Nanobody design against Thermicanus 2-amino-4-hydroxy-6-hydroxymethyldihydropteridine diphosphokinase

Target sequence: MDEAGEKVYISFGSNQGDRLGCLGKGLLLLNLHREISISRISSVYETDPVGYLEQPLFYNMVAEARTTLSPQALLSFLLEVERKLGRVRIMKNGPRTLDLDLLLYGDRLIREENLFVPHPRLHERAFVIVPLWELEPTLLLPHLGKSVDEIKNEIGEAGVRRVPLL

Starting nanobody, numbered sequentially along the chain: QVQLVETGGGLVQPGGSLRLSCAASGFNFRDLEIGWARQVPGKGLEWVSYISTGGSTDYQDSVKGRFTISRDNAKSTVYLQMNSLKPEDTAVYYCATPTINPRTRRVKTSWGQGTQVTVSS

Here is the predicted structure of the unmutated complex.
């Protein structure tokens, strides 16, 4: 049932094509899984790309969900959804139709081959921190012992803008 | 609350066609994005097709070129035209739509009751 399982947070991003439609399709596909129940989503934010700056602007959001999947099974499913929705043949490592990242899995620290939760650099990324702050400002990040609110105050909101009515 | 009702399922021979309808009510239809999923016997639920509010469409690889999703905003209905049907298309087909409460940010996915499609000789 919806109250069973671990509370998780998943980041959504898209900077290609119908960005909002890609986020919505991702949300629908996650909710189709029997062991995943999306409970809340943040507003959608338009964000400046980081790293490779010659990309279109992103739409980003964070979803709160409950799941009975293991962290590894959840990651595998997120990758499958990305593969089905996110293939753009313009260039390798370029713009993304849909990007799904597992941000938090309960209060666990997970460091395995190909699975780092929370991501070690999560606290440096305003495009994740700002939507997460909207949902749960008092949430403690287990790898840092700091709340999301504290991190947001440290890094600010540069390059992250709420999309009105979304 | 969004209400979704699927119709158009049935028994059809391989190579045949069916058109499924998903009628929506209880929400502004223009604001709904709607997907089709299917429950294949002995397997899990898998997505089939999707149409955005703006009319953008997408399809699972196994149905591309055979299935067409469309929307008629005046009738508050999404259609799935299924051509060249194969036995592996046998499933219960559901339409679904996520909606969000703008005040609480809670997400609710509304599902139809499903319609059976059986492709058999």
């Amino acid at each position: 049932m919806d109250e069973a399982g671990e509370k998780v947070y998943i980041s959504f991003g898209s900077n290609q094509g119908d960005r909002l439609g890609c986020l919505g399709k991702g949300l629908l596909l996650l909710n189709l899984h029997r062991e995943i129940s999306i409970s809340r989503i943040s507003s959608v934010y338009e964000t400046d790309p980081v790293g490779y700056l010659e990309q279109p602007l992103f739409y980003n959001m964070v979803a709160e969900a409950r799941t009975t999947l293991s962290p590894q099974a959840l990651l595998s499913f997120l990758l499958e959804v990305e593969r089905k929705l996110g293939r753009v043949r313009i260039m390798k490592n370029g713009p993304r139709t849909l990007d799904l990242d597992l941000l938090l899995y309960g209060d666990r620290l997970i460091r395995e081959e190909n699975l780092f939760v929370p991501h070690p650099r999560l606290h440096e990324r305003a495009f994740v921190i700002v939507p997460l702050w909207e949902l749960e400002p008092t949430l403690l990040l287990p790898h840092l012992g700091k709340s999301v609110d504290e991190i947001k105050n440290e890094i600010g909101e540069a390059g992250v803008r709420r999309v009105p009515l979304l | 609350q969004v209400q979704l009702v699927e119709t158009g399922g049935g028994l059809v021979q391989p190579g045949g066609s069916l058109r499924l309808s998903c009628a929506a009510s209880g929400f502004n239809f223009r604001d709904l994005e709607i997907g089709w999923a299917r429950q294949v016997p002995g397997k899990g639920l898998e997505w089939v097709s999707y149409i955005s509010t703006g009319g953008s469409t997408d399809y699972q690889d196994s149905v591309k070129g055979r299935f067409t999703i469309s929307r008629d905003n005046a009738k508050s209905t999404v259609y799935l035209q299924m051509n060249s049907l194969k036995p592996e298309d046998t499933a219960v087909y559901y339409c679904a739509t996520p909606t969000i409460n703008p005040r609480t940010r809670r997400v609710k996915t509304s599902w139809g009751q499903g319609t059976q499609v059986t492709v058999s000789s």

All structures and binding changes described here are computational predictions, not experimental observations.

1. The first trial applies I100Y to CDR3 of the starting design, which serves as the reference, the best design so far. This nanobody has no reliable placement on the target, so I100 has no known partners. Swap in I100Y and the nanobody ends up a weaker predicted binder. The variant cannot be placed reliably either, so no contact explains the loss.

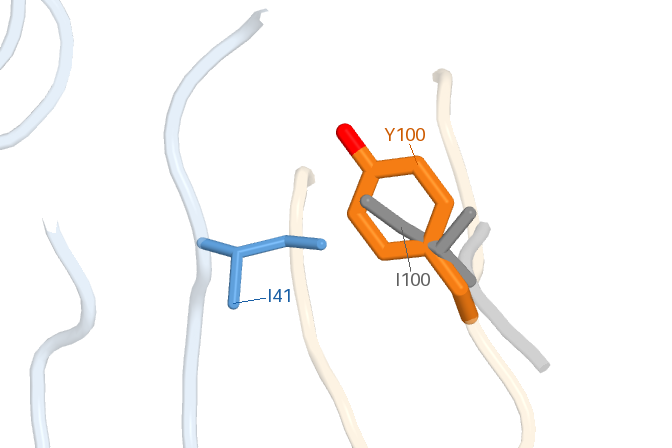
Binder replacement I100Y near target I41, with the old side chain gray, the new one orange and target residues blue. Throughout, dashed lines are the polar contacts of just the one model drawn; the description keeps to bonds found in a majority of the models.

2. R106K exchanges one positive side chain for another in CDR3, where R106 has no established contacts. Here is the call for R106K: predicted binding is about flat. K106 brushes target S39 and R40. Keeping the charge while making only marginal contact plausibly changes little, and the reference stays as it is.

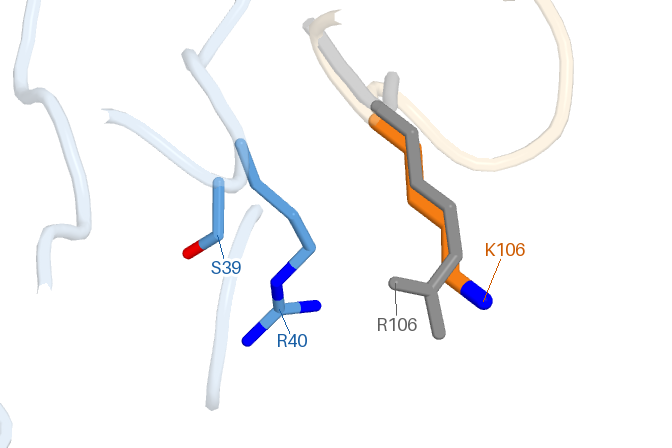
Binder replacement R106K with target S39 and R40.

3. T109A removes a hydroxyl and a methyl group from a CDR3 residue whose partners are unknown in the reference. Introduce T109A and what you get is a predicted decline in binding. Threonine can form side-chain hydrogen bonds that alanine cannot, but the variant's placement is too uncertain to show whether that is the cause.

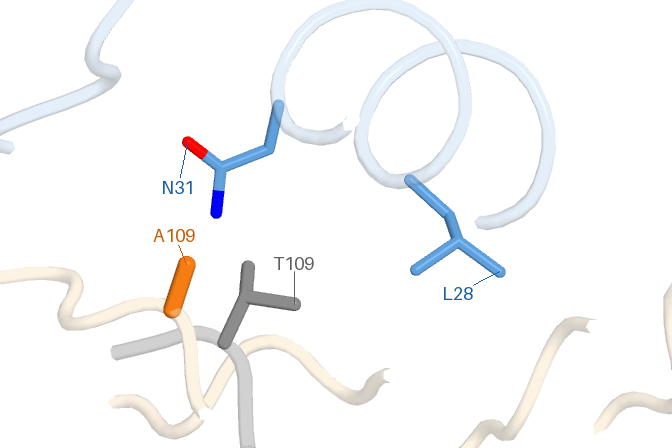
Binder replacement T109A with target L28 and N31.

4. S52Y puts a large aromatic ring in place of a small CDR2 serine, also without defined contacts. The S52Y variant shows reduced predicted binding to the target. No dependable binding geometry emerges, so crowding by the ring is only a possible explanation.

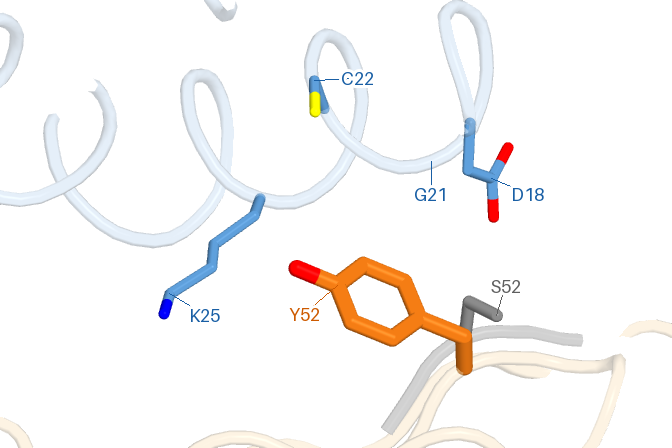
Binder replacement S52Y with target D18, G21, C22 and K25.

5. V107L lengthens a hydrophobic CDR3 side chain whose contacts are unresolved. The modeled complex suggests that V107L, versus the reference, loosens binding to the target. Leucine lacks the β-branching that suits valine to an extended backbone, which may matter, although the variant's position remains too uncertain to tell.

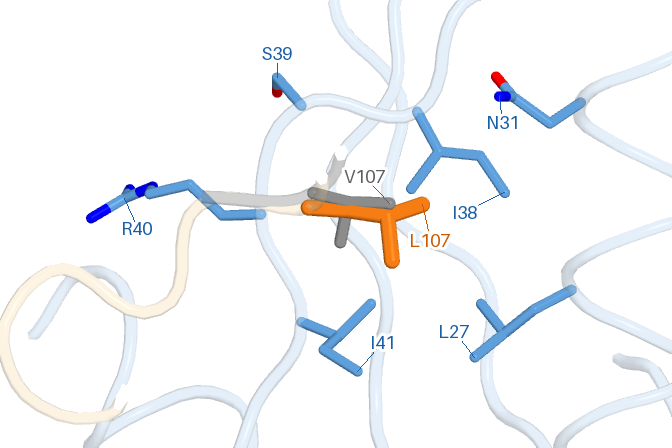
Binder replacement V107L with target L27, N31 and I38 through I41.

6. R105V trades a long, charged CDR3 side chain, with no assignable partners in the reference, for a short hydrophobic one. Swap in R105V and the nanobody is expected to bind more weakly. The loss of arginine's reach and charge could be responsible, but there are no trustworthy contacts to confirm it.

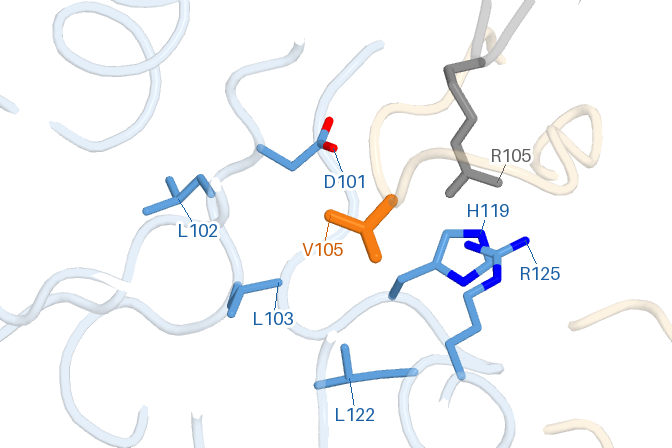
Binder replacement R105V, with the old binder laid onto the new pose, near target D101, L102, L103, H119, L122 and R125.

7. P98L replaces a proline near the start of CDR3, again with no defined contacts. The call for P98L is that predicted binding is up. The nanobody now settles into a credible position, with L98 resting against L27 and L28 on a target helix. Leucine probably supplies a hydrophobic anchor that reaches farther than proline, and freeing the backbone from the proline ring may also help. The P98L design becomes the reference.

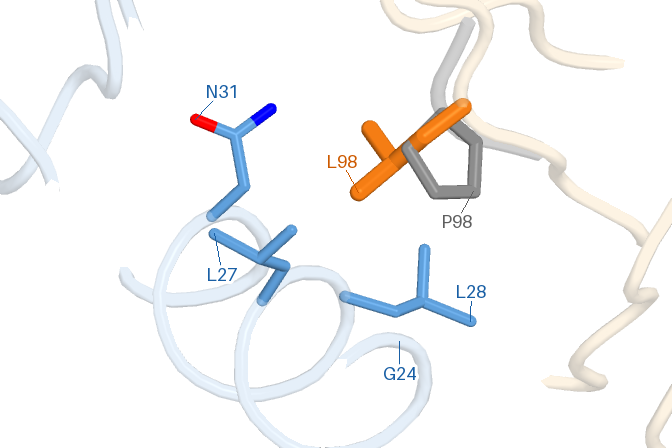
Binder replacement P98L with target G24, L27, L28 and N31.

8. I100K puts a charge on the CDR3 position that, in the new reference, lies against I41 on a target strand. Introduce I100K and the prediction is a steep decline in binding. The nanobody no longer has a reliable placement. With tyrosine also unfavorable here, the likely preference is for a compact, nonpolar side chain against target I41.

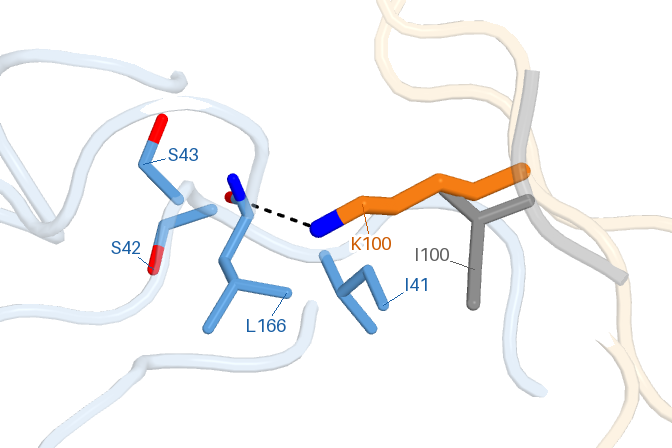
Binder replacement I100K with target I41, S42, S43 and L166.

9. S56K lengthens a CDR2 residue that only grazes D18 in a target loop. The S56K variant shows weaker computed binding to the target. K56 does form a salt bridge with D18, so the contacts alone do not explain the result. One possibility is that the ion pair fails to repay the cost of ordering a flexible lysine and stripping away its water.

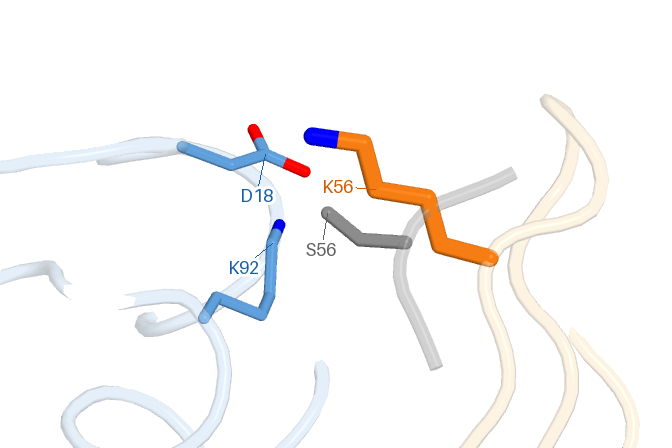
Binder replacement S56K with target D18 and K92.

10. L98F enlarges the CDR3 side chain that sits against target L27 and L28. The modeled complex suggests that L98F, versus the reference, leaves binding essentially unchanged. F98 covers the same leucines, while binder R105 loses its hydrogen bond to the backbone of target L166. The patch seems to accept either hydrophobic side chain without rewarding extra bulk. The reference keeps L98.

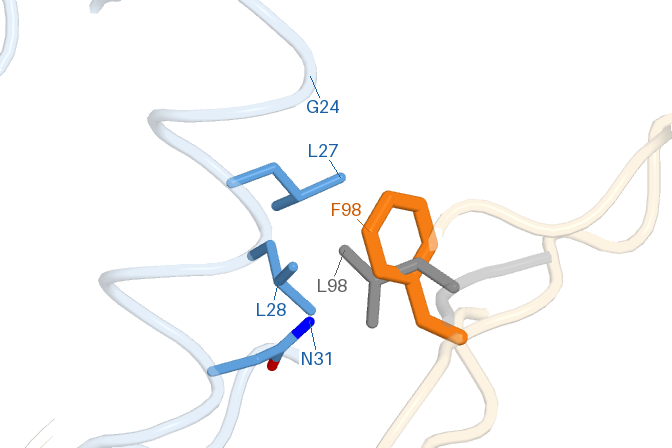
Binder replacement L98F with target G24, L27, L28 and N31.

11. E33A removes a CDR1 carboxylate that makes glancing contact with L20, G21 and G24 on the target helix. Swap in E33A and the nanobody ends up a much stronger predicted binder. A33 itself has no persistent target contact, but binder S56 gains a hydrogen bond to target D18, and binder R105 now lies against target L135. The glutamate probably held an unpaired charge against a nonpolar surface, and removing it may let the neighboring loops seat better. The reference is now P98L/E33A.

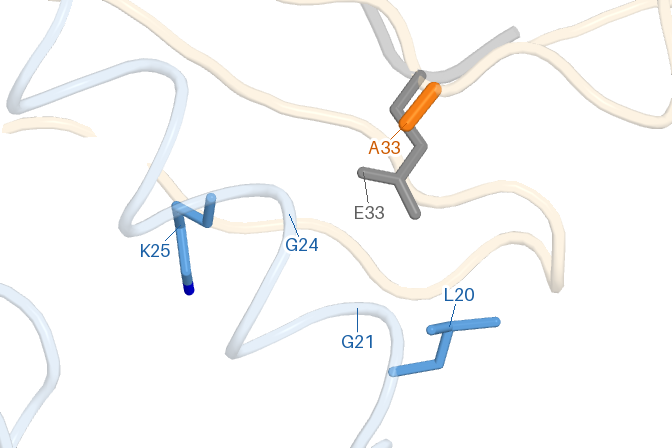
Binder replacement E33A with target L20, G21, G24 and K25.

12. R105T shortens a heavily engaged CDR3 residue. Binder R105 pairs backbone to backbone with target I41, hydrogen-bonds to the backbones of I41, S42 and L166, forms a salt bridge with E134 and leans on L135. Here is the call for R105T: predicted binding is sharply down. T105 retains only the backbone pairing with I41. In CDR2, Y50 also loses its hydrogen bond and packing with target G21, and S52 its hydrogen bond to target D18. Threonine, like valine earlier, lacks arginine's length and guanidinium group, which appear to steady the wider interface.

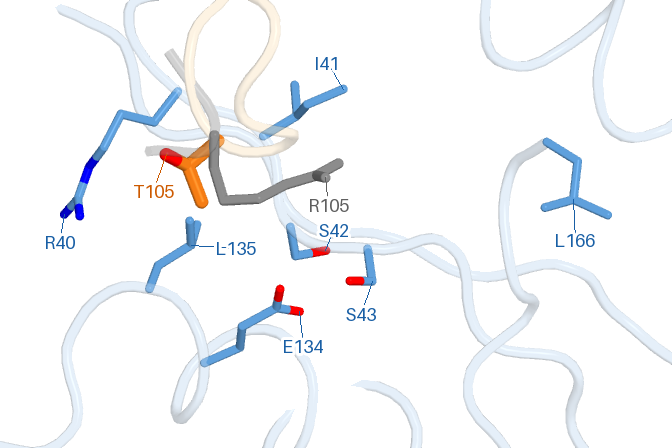
Binder replacement R105T with target R40 through S43, E134, L135 and L166.

13. G54S adds a small hydroxyl side chain at a CDR2 glycine that has no lasting contact with the target. Introduce G54S and what you get is a predicted improvement in binding. S54 hydrogen-bonds to target D18, joining binder S52 and S56 around that carboxylate. The added bond probably outweighs the loss of packing between framework A37 and target L32. The reference becomes P98L/E33A/G54S.

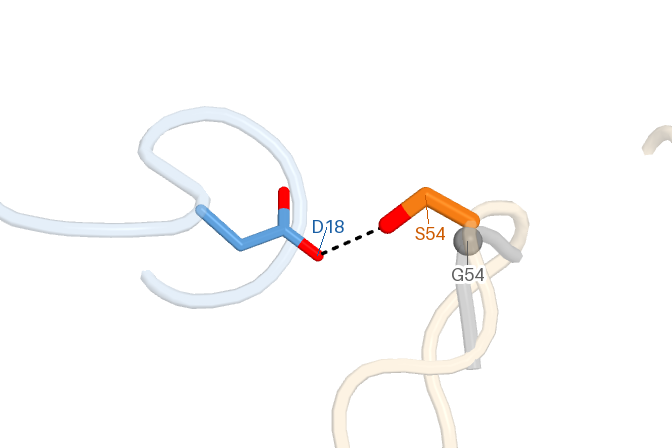
Binder replacement G54S with target D18.

14. R103E reverses the charge of a CDR3 residue that does not consistently reach the target. The R103E variant shows roughly unchanged predicted binding. E103 likewise stays clear of the target, which probably explains why its charge matters little. Binder W47 picks up packing with target L32, and binder Y50 with target L28, without a net benefit. The reference keeps R103.

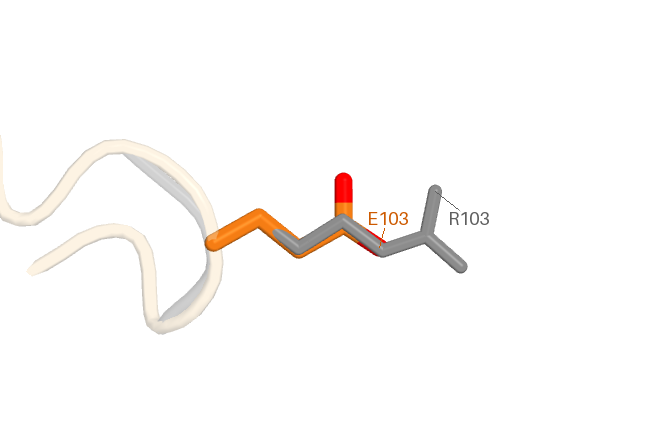
Binder replacement R103E, with no target residue close enough to be drawn.

15. R106E reverses the charge at the CDR3 position that skims target S39 and R40. The modeled complex suggests that R106E, versus the reference, makes no real difference to binding. E106 rests against R40 without forming a salt bridge. Since arginine, lysine and glutamate all fare alike, charge here seems to count for little. R106 stays.

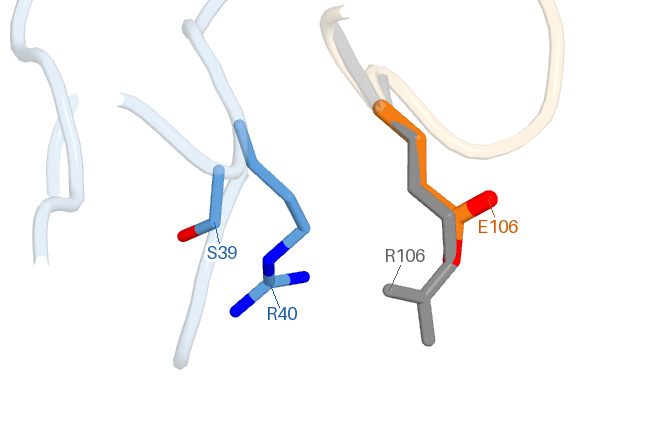
Binder replacement R106E with target S39 and R40.

16. D31I turns a CDR1 aspartate with no regular target contact into a hydrophobic residue. Swap in D31I and the nanobody ends up a weaker binder in the prediction. I31 makes only faint contact with L166 at the target's C-terminus, which does not account for the decline. The isoleucine may be left largely exposed to water, where aspartate is better suited. The reference keeps D31.

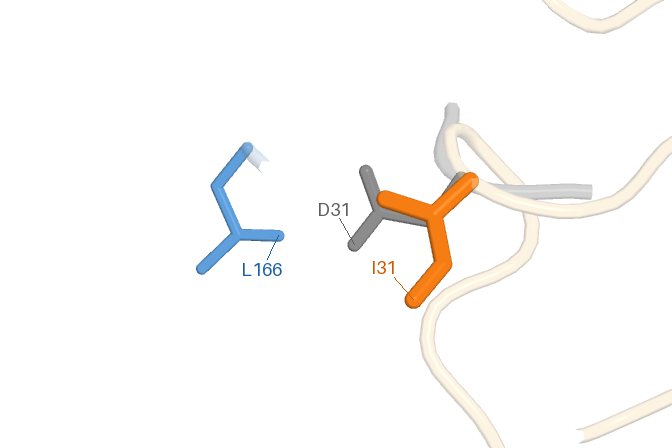
Binder replacement D31I with target L166.

17. T104R places a long, positive side chain at a CDR3 position that lightly touches target R40. The call for T104R is that predicted binding is far down. R104 still only grazes R40. Binder W47 gains packing with target K84, and binder L98 with target L28. However, the binder loses the packing of Y50 on target G21 and of R105 on target L135, along with the hydrogen bond from S56 to target D18. Another positive charge among binder R103, R105 and R106, close to target R40, may distort the loop and shift the whole nanobody. The replacement is dropped.

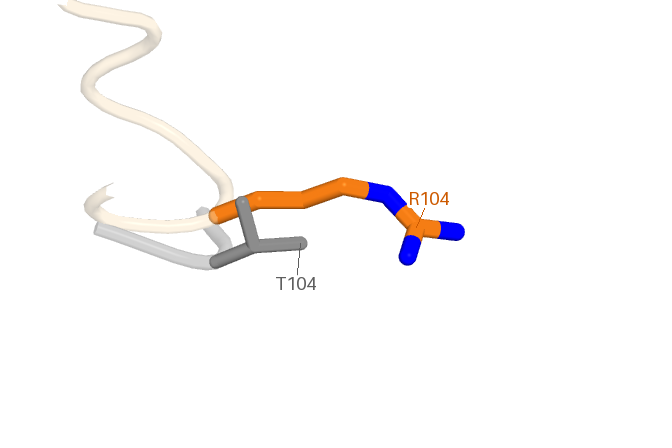
Binder replacement T104R, with no target residue close enough to be drawn.

The best design overall is E33A/G54S/P98L. Its predicted binding is far better than that of the starting nanobody, and its interface is modeled with confidence.

Final sequence: QVQLVETGGGLVQPGGSLRLSCAASGFNFRDLAIGWARQVPGKGLEWVSYISTSGSTDYQDSVKGRFTISRDNAKSTVYLQMNSLKPEDTAVYYCATLTINPRTRRVKTSWGQGTQVTVSS

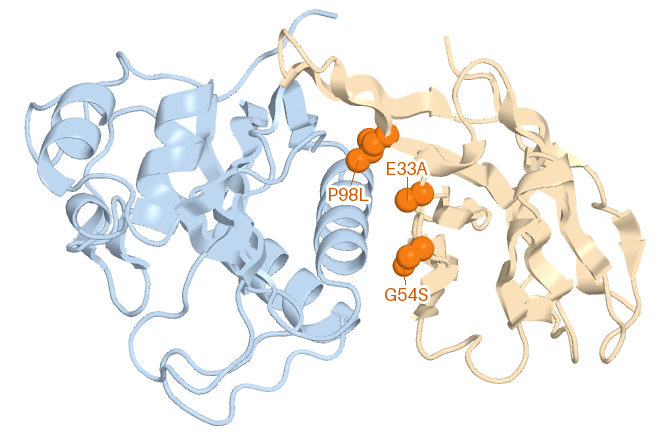
The whole final complex, with the target pale blue, the binder pale orange and the side chains changed by E33A/G54S/P98L as orange spheres.

Along the target helix from L20 to L32, the predictions favor hydrophobic and aromatic side chains. Binder L98 meets L27, with phenylalanine serving about as well, and framework W47 and W111 cover L29 and L32. Binder Y50 lies across G21, G24 and K25 and hydrogen-bonds to the G21 backbone. Polar groups fit where they have partners: binder D58 forms a salt bridge with target K25, and binder T109 hydrogen-bonds to target N31. The framework residues, Y50 and D58 were never varied, so their roles rest on the modeled contacts alone.

At the target strand from I38 to I41, the predictions favor backbone pairing supported by β-branched hydrophobic residues. Binder V107 pairs with S39 and lies along the strand, and binder I100 covers I41. Binder position 105 needs arginine's reach and charge to engage target E134, L135 and the nearby backbone. Around target D18, the preference is for small hydrogen-bond donors, here the serines at binder positions 52, 54 and 56. Binder position 33 does better with a small, neutral side chain, while 103 and 106 tolerate either charge.

The predictions argue against glutamate at binder position 33, lysine at 56 or 100, arginine at 104, isoleucine at 31 and short side chains at 105. They also disfavor tyrosine at 52 or 100, leucine at 107 and alanine at 109, although these were tried only before the nanobody had a reliable placement.